Minibinder variants against a Bacteroidota single-stranded DNA-binding protein

This site on a Bacteroidota single-stranded DNA-binding protein combines the edge of a β-strand with a neighbouring helix, and its nonpolar side chains lie among many charged ones. A binder that covers it must make up for the water it strips from those charges and from the strand's backbone. The binder here is a 92-residue minibinder. All structures and binding outcomes below are computed predictions, and none is measured in an assay.

Target sequence: MESAINKVVLSGFAGADAEVKNLSGNQKLARVNLAVNEYYKNSSGEEVKKTQWFTLTFWNAKADLALEQIKKGTRLTIEGRLQTGSYEAKDGTKRFTTDIVVNEVAIKEIDLAN

Starting binder sequence: SIADEVKKVVNEIFLLGKRKGKREGDFIVFNVVKFPHQKDENGNDKAIAFYFRAFYDLKTKEIIYKYKGAETFNSLEELLEKLKKIKKELEQ

A model of the two together, with the target as the first chain:
Amino acid sequence: MESAINKVVLSGFAGADAEVKNLSGNQKLARVNLAVNEYYKNSSGEEVKKTQWFTLTFWNAKADLALEQIKKGTRLTIEGRLQTGSYEAKDGTKRFTTDIVVNEVAIKEIDLAN
Amino acid sequence: SIADEVKKVVNEIFLLGKRKGKREGDFIVFNVVKFPHQKDENGNDKAIAFYFRAFYDLKTKEIIYKYKGAETFNSLEELLEKLKKIKKELEQ
Repeated sequence: MESAINKVVLSGFAGADAEVKNLSGNQKLARVNLAVNEYYKNSSGEEVKKTQWFTLTFWNAKADLALEQIKKGTRLTIEGRLQTGSYEAKDGTKRFTTDIVVNEVAIKEIDLAN
Repeated sequence: SIADEVKKVVNEIFLLGKRKGKREGDFIVFNVVKFPHQKDENGNDKAIAFYFRAFYDLKTKEIIYKYKGAETFNSLEELLEKLKKIKKELEQ
């Protein structure tokens, strides 16, 4: 049977360098916090910027890509899927997370050779 | 060093690809290889290549690199051999 649709496409900037975590069984992941800016005019006609943050997860070979190619300020476009999770915080409370598992990534750079 | 030669050939592939790329609207489209020059924990170069399809925007002079995959080699010498083959195919 077919799976439900779960697709996210976002463009933005990395807030910091990719962070890599090595796991058992030669598995690894990288996390990147993506800043997505929205610009709109307030009631006074002034342009306002609102920034939303999304956690990106890159698995295995894509984690290596993220480590090597994604630094603070890198412009990227991703396609991926939402993935929910939870963990127990140090204070004993259950915390819920929503990450984006990256399926496709494109990195935008200025051609400095020109 | 072998790593320096790898970087040199990677750049040559980029320039050849950009020059010979297919025009698709406002973009020149070509394949690109990147060598991250990453070191292992012992300070040795990692023999890894990342492959992209590049979209060079003729109006803005920006390049969009769409990730295609990666390849790990047993040595920098093997990586260099692969890169020289790619370059030779582009020169034809």

In the starting model, binder strand 4 pairs with the backbone of target Val105, Ile107, Glu109 and Asp111. Side chains from binder strands 2 and 3 meet the target helix around Leu65 and Glu68, while Lys18 in binder helix 1 forms a salt bridge with target Asp111. Each step edits the reference, meaning the best design so far, and is compared with it.

Step 1. Following K66R, the binder is predicted to bind about as strongly as before. Binder Lys66, on strand 4, only grazes target Glu104, Val105 and Ala106, and arginine likewise grazes Val105 and Ala106. The edit preserves the positive charge without adding a firm contact, and it is not kept.

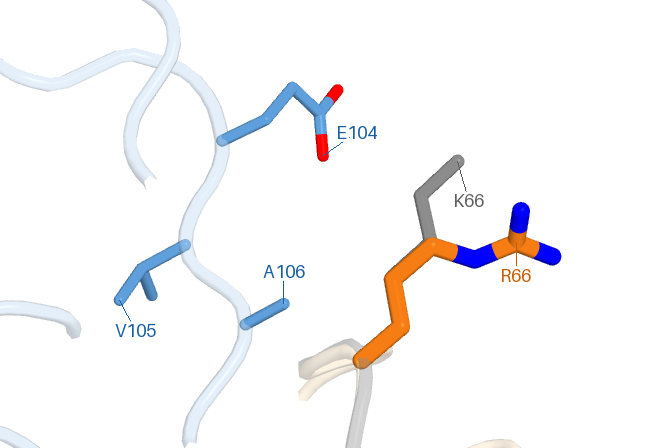
K66R near target Glu104, Val105 and Ala106, with the old side chain in gray, the new one in orange and target residues in blue. The close-ups each come from a single predicted structure, whose polar contacts are dashed; some don't hold up in repeat predictions, and the text doesn't count them.

Step 2. Evaluated with I64M, the binder has about the same predicted affinity as the reference. On strand 4, isoleucine rests against target Lys108, whereas methionine rests against target Ala106. Binder His37 also gains a backbone hydrogen bond to target Glu68. The exchange seems roughly even, and the reference stays.

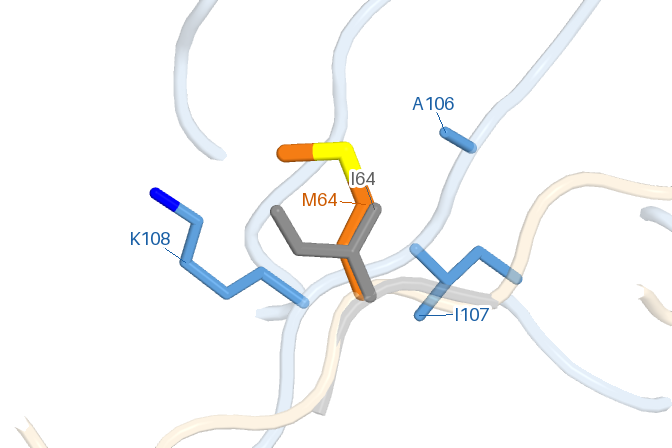
I64M beside target Ala106, Ile107 and Lys108.

Step 3. Variant K66E/Y67L is modelled as a severely compromised binder. In the reference, binder Tyr67 on strand 4 lies against target Leu65 and Val105 and pairs with the Val105 backbone, while binder Lys66 sits near target Glu104. The variant cannot be placed reliably, so its contacts are unknown. Charge repulsion and loss of the aromatic ring are both plausible causes, and neither edit is kept.

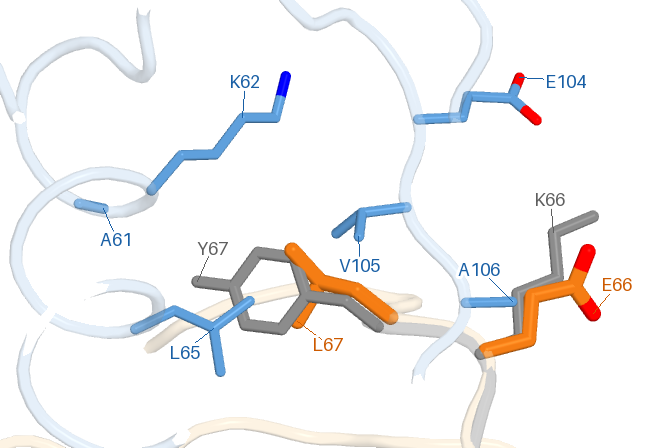
K66E/Y67L with target Ala61, Lys62, Leu65, Glu104, Val105 and Ala106.

Step 4. Y67F is expected to improve binding. Binder Phe67 retains the tyrosine's backbone pairing and its contact with target Leu65 and Val105, and it also reaches Ala61 and Lys62 on the target helix. Removing the hydroxyl probably lets the ring settle against nonpolar atoms without burying a polar group. This variant becomes the reference.

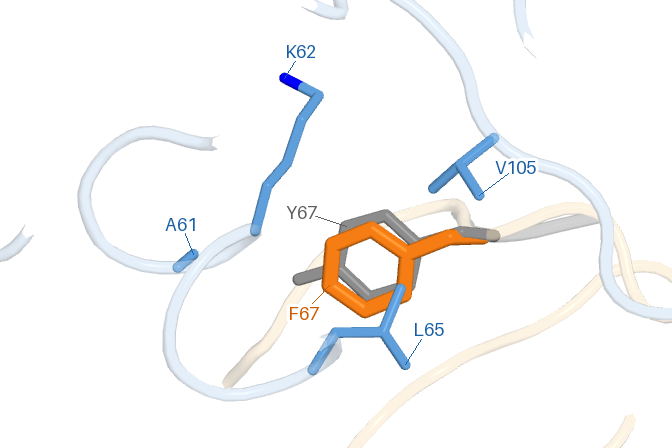
Y67F among target Ala61, Lys62, Leu65 and Val105.

Step 5. The Y65T variant is predicted to leave the binder far less able to bind the target. Binder Tyr65, on strand 4, pairs with the backbone of target Ile107 and lies against target Glu109. Threonine keeps the pairing and adds a hydrogen bond to the Ile107 backbone, but it loses Glu109. The new bond apparently cannot replace the surface a larger side chain covers, and the edit is dropped.

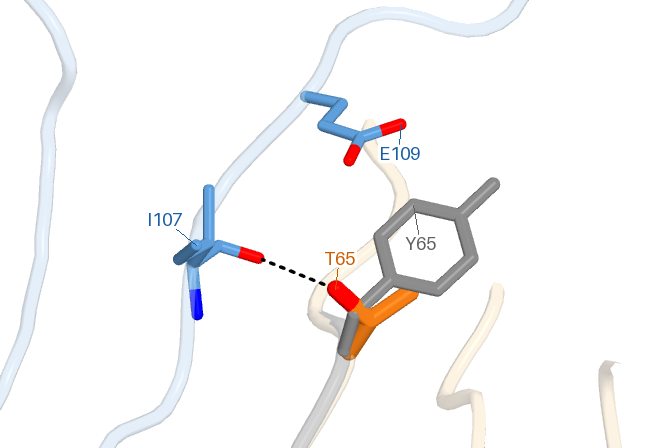
Y65T beside target Ile107 and Glu109.

Step 6. In this binder, P36M boosts predicted binding. Proline at this strand 2 position touches target Glu68, and methionine extends the contact to target Leu67. Elsewhere, binder Ile48 meets target Asp64, while binder Phe67 leaves target Ala61. A longer, flexible nonpolar side chain likely covers the helix better. Met36 joins Phe67 in the reference.

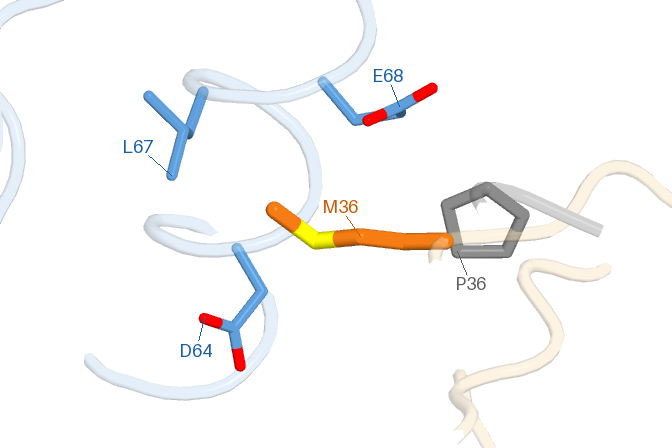
P36M with target Asp64, Leu67 and Glu68.

Step 7. Following F14Y, computed binding is about as strong as before. Binder Phe14, in helix 1, only brushes target Asp111. Tyrosine hydrogen-bonds to Asp111 and presses against it and target Ala113, and binder Ile63 gains packing against target Glu109. These added contacts bring no clear benefit, perhaps because the hydroxyl merely trades water for another partner. The reference stays.

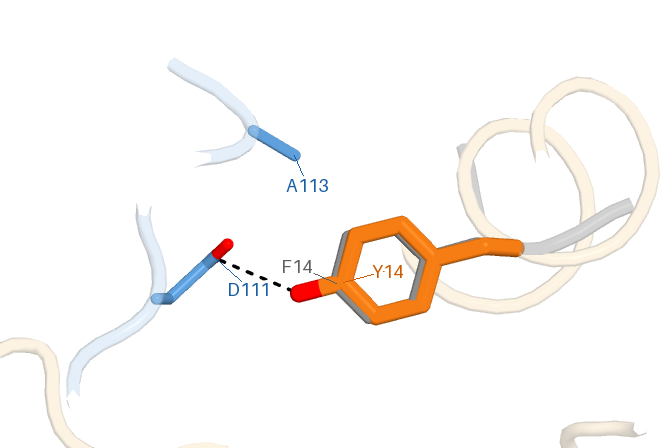
F14Y near target Asp111 and Ala113.

Step 8. Evaluated with A3E, the binder is predicted to bind about as strongly as the reference. Neither alanine nor glutamate at this helix 1 position makes lasting contact with the target, so the added charge is probably too remote to matter. The edit is not carried forward.

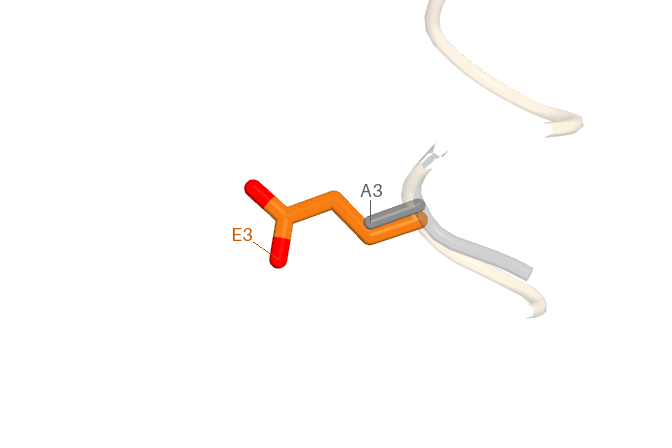
A3E, with no target residue close enough to be drawn.

Step 9. Variant A3E/F14Y is modelled as roughly equivalent to the reference. Binder Glu3 remains clear of the target. Binder Tyr14 again hydrogen-bonds to target Asp111 and touches target Ala113, and binder Ile63 again settles against target Glu109. The edits are neutral together, as they are separately, and neither is kept.

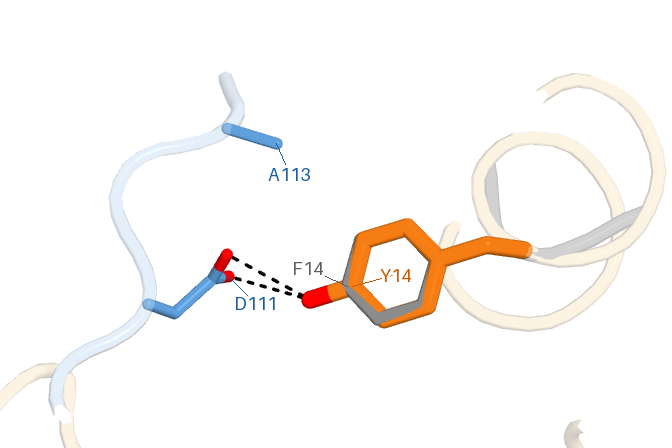
The F14Y edit of this pair, with target Asp111 and Ala113.

Step 10. K66E is expected to weaken binding. In the current reference, binder Lys66 forms a salt bridge with target Glu104. Glutamate puts a negative charge beside that carboxylate, presumably turning attraction into repulsion. The loss is smaller than in step 3, which suggests that Y67L contributes there, although the references differ. Lysine stays.

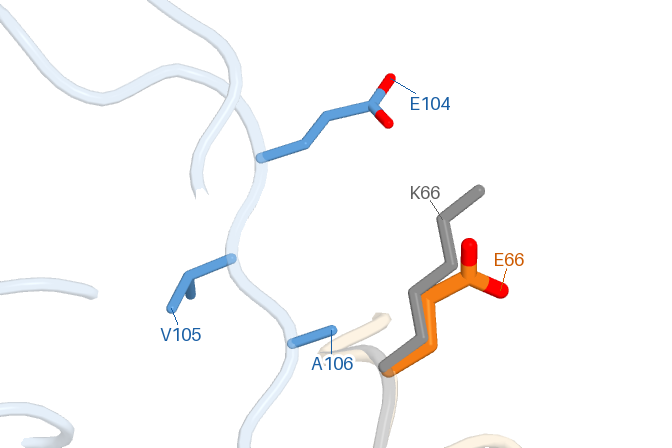
K66E opposite target Glu104, Val105 and Ala106.

Step 11. The F67H variant is predicted to leave the binder less able to bind the target. Histidine preserves the backbone pairing and the contact with target Leu65 and Val105, but it no longer reaches target Lys62. Together with step 4, this suggests that the site prefers a fully nonpolar ring. Binder Phe67 is retained.

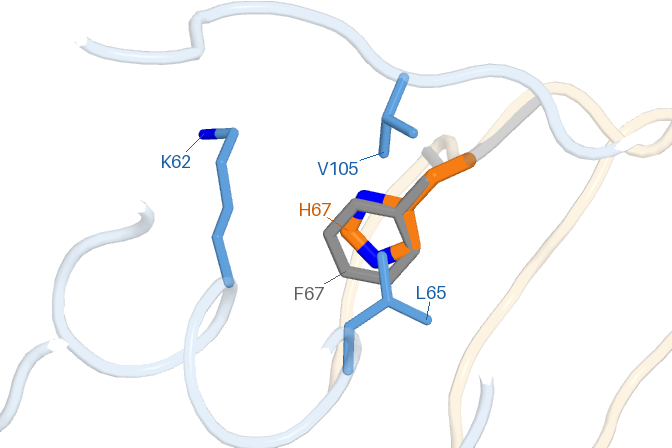
F67H among target Lys62, Leu65 and Val105.

Step 12. In this binder, F50M/K66M reduces computed binding. Binder Phe50, on strand 3, spans target Asp64, Leu65 and Glu68, and methionine there misses Asp64. Binder Met66 gives up the salt bridge with target Glu104 and only skims target Val105 and Ala106. Binder Phe67 regains target Ala61, apparently without making up the loss. Either edit could be responsible, and both are dropped.

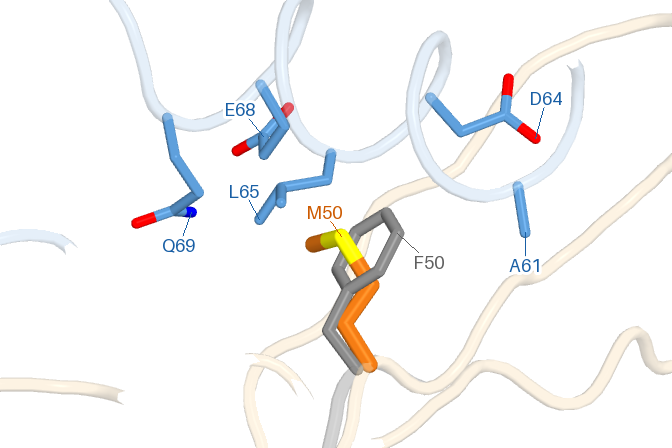
The F50M edit of this pair, with target Ala61, Asp64, Leu65, Glu68 and Gln69.

Step 13. Following K61M/Y65E, the binder is predicted to bind far more weakly. In the reference, binder Lys61 and Tyr65 on strand 4 pair with the backbone of target Asp111 and Ile107, respectively. No dependable arrangement emerges for the variant. Replacing the ring next to target Glu109 with a like charge is a plausible cause, but K61M may contribute. The reference is unchanged.

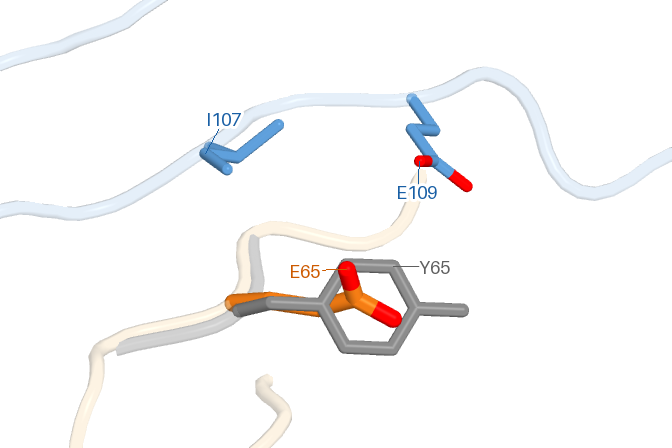
Y65E near target Ile107 and Glu109, with the variant laid onto the reference's pose.

Step 14. Evaluated with K66E/N74S, the binder has weaker predicted affinity than the reference. Binder Glu66 again replaces the salt bridge to target Glu104 with a like charge. Binder position 74, in a loop, has no persistent target contact as asparagine or serine. Step 10 suggests that K66E is enough to explain the loss. Neither edit is kept.

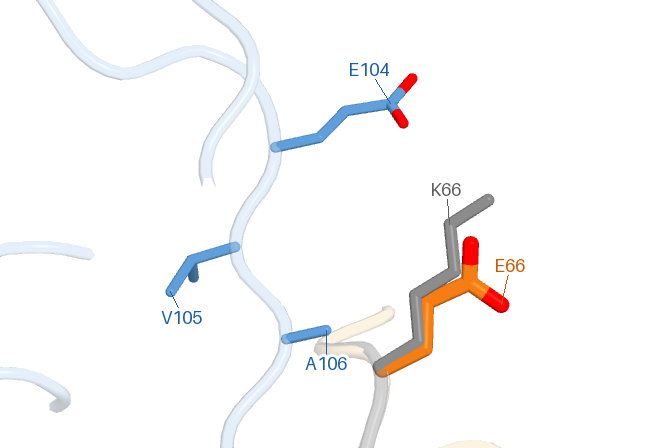
The K66E edit of this pair, with target Glu104, Val105 and Ala106.

Step 15. Variant K34Q is modelled as a much poorer binder. From strand 2, binder Lys34 links the target's helix and strand through a hydrogen bond to Gln69 and a salt bridge with Glu109. The variant's placement is too uncertain to assign contacts. Glutamine can donate hydrogen bonds but is neutral and shorter, so lysine's charge or reach probably matters. Lysine stays.

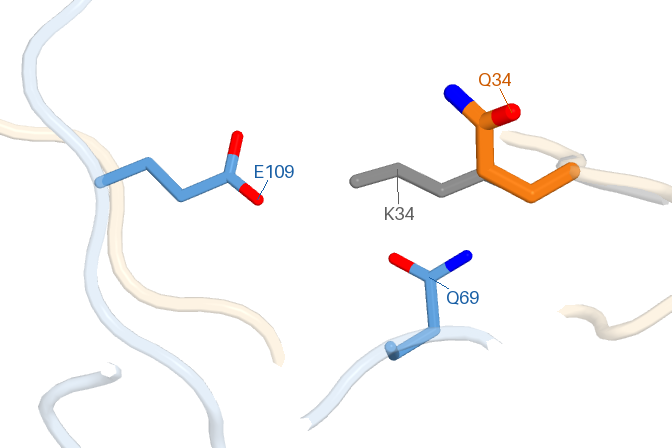
K34Q near target Gln69 and Glu109, with the variant laid onto the reference's pose.

Step 16. Y56K/I63Y is expected to weaken binding. Binder Tyr56 on strand 3 and Ile63 on strand 4 both rest against target Asp111. In the variant, binder Lys56 has no lasting target contact, and Tyr63 keeps only the backbone pairing with target Glu109. Binder Lys61 also loses its backbone bond to Asp111. This end of the pairing seems to loosen, though neither edit can be singled out, and both are dropped.

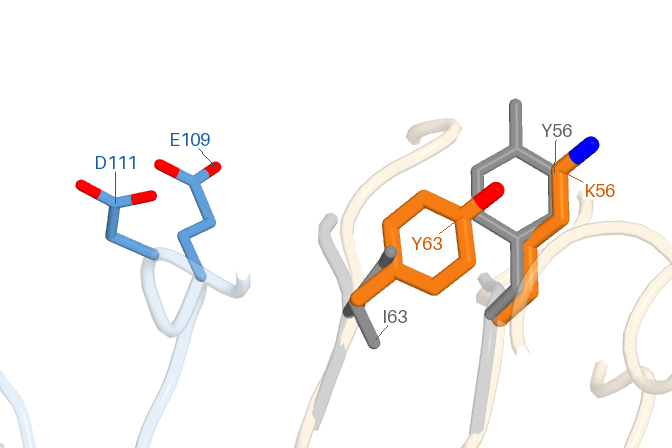
Y56K/I63Y beside target Glu109 and Asp111.

Step 17. The Y65L variant is predicted to leave the binder about as able to bind the target. Like tyrosine, leucine pairs with target Ile107 and covers target Glu109. Binder Lys34 now touches target Gln69 without a hydrogen bond, and binder Ile64 leaves target Lys108. Set against threonine in step 5, this suggests that nonpolar bulk matters here more than aromaticity. The reference keeps tyrosine.

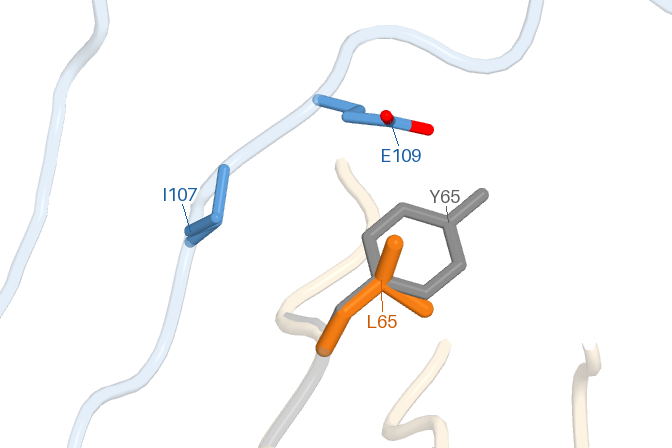
Y65L beside target Ile107 and Glu109.

Step 18. In this binder, F50H reduces predicted binding. Histidine still contacts target Asp64 and Leu65 but loses Glu68, and binder Phe67 no longer packs against target Val105. The smaller, more polar ring probably covers the helix less well. The edit is dropped.

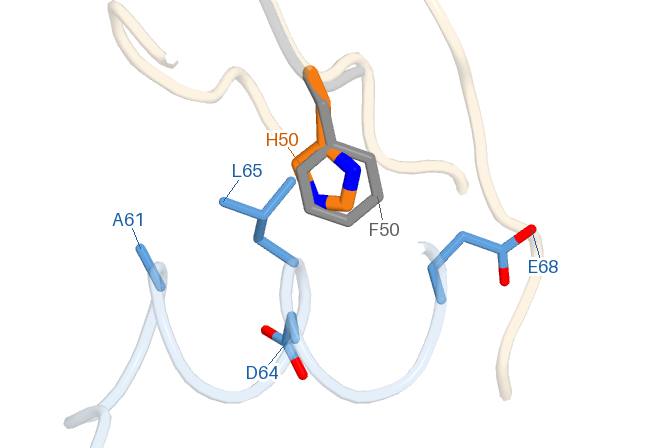
F50H with target Ala61, Asp64, Leu65 and Glu68.

Step 19. Following F14K/V32T, the binder is predicted to bind more strongly. Where binder Phe14 only brushes target Asp111, lysine forms a salt bridge. Binder position 32, on strand 2, makes no sustained target contact before or after, and binder Phe67 loses its packing against target Val105. The new charge pair is a plausible explanation, but an indirect effect of V32T cannot be excluded. Both edits are carried forward.

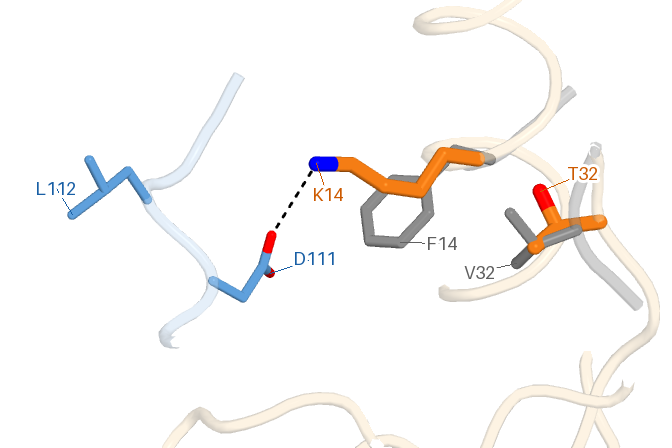
F14K/V32T with target Asp111 and Leu112.

The best design overall is F14K/V32T/P36M/Y67F. Its predicted binding is far better than that of the starting design, and its interface is modelled with confidence.

Final binder sequence: SIADEVKKVVNEIKLLGKRKGKREGDFIVFNTVKFMHQKDENGNDKAIAFYFRAFYDLKTKEIIYKFKGAETFNSLEELLEKLKKIKKELEQ

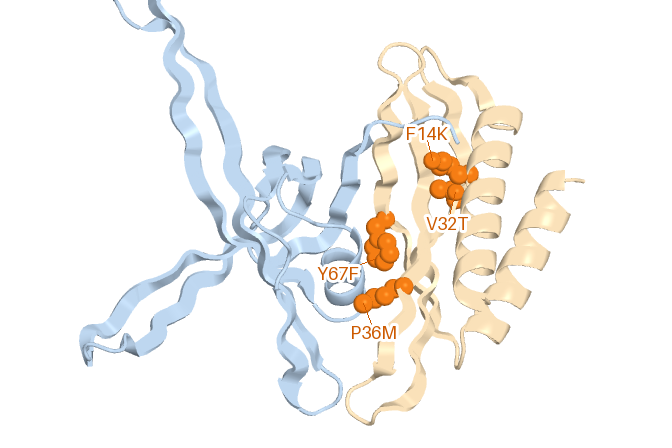
The whole final complex, with the target in pale blue, the binder in pale orange and side chains that differ from the start as orange spheres.

The predictions favor a binder that pairs with the target's strand through binder positions 61, 63, 65 and 67 and supports that pairing with suitable side chains. Binder position 67 does best with phenylalanine, which reaches the target helix. Position 65 appears to need enough bulk to cover target Glu109, supplied by tyrosine or leucine. Binder Met36 and Phe50 provide broad nonpolar cover for the helix, and binder Tyr56 and Ile63, tested only together, are favored beside target Asp111.

The predictions also favor positive charge opposite the strand's acidic residues: binder Lys34 at target Glu109, binder Lys66 at target Glu104, and binder Lys14 and Lys18 at target Asp111. The evidence is clearest for Lys34 and Lys66, since Lys14 arrives with another edit and Lys18 is never varied. The binder edits to avoid are a neutral glutamine at 34, an acid at 66 and probably at 65, a short polar side chain at 65, and histidine at 50 or 67. An extra hydrogen bond, as from binder Tyr14 or Thr65, is not enough by itself to improve predicted binding.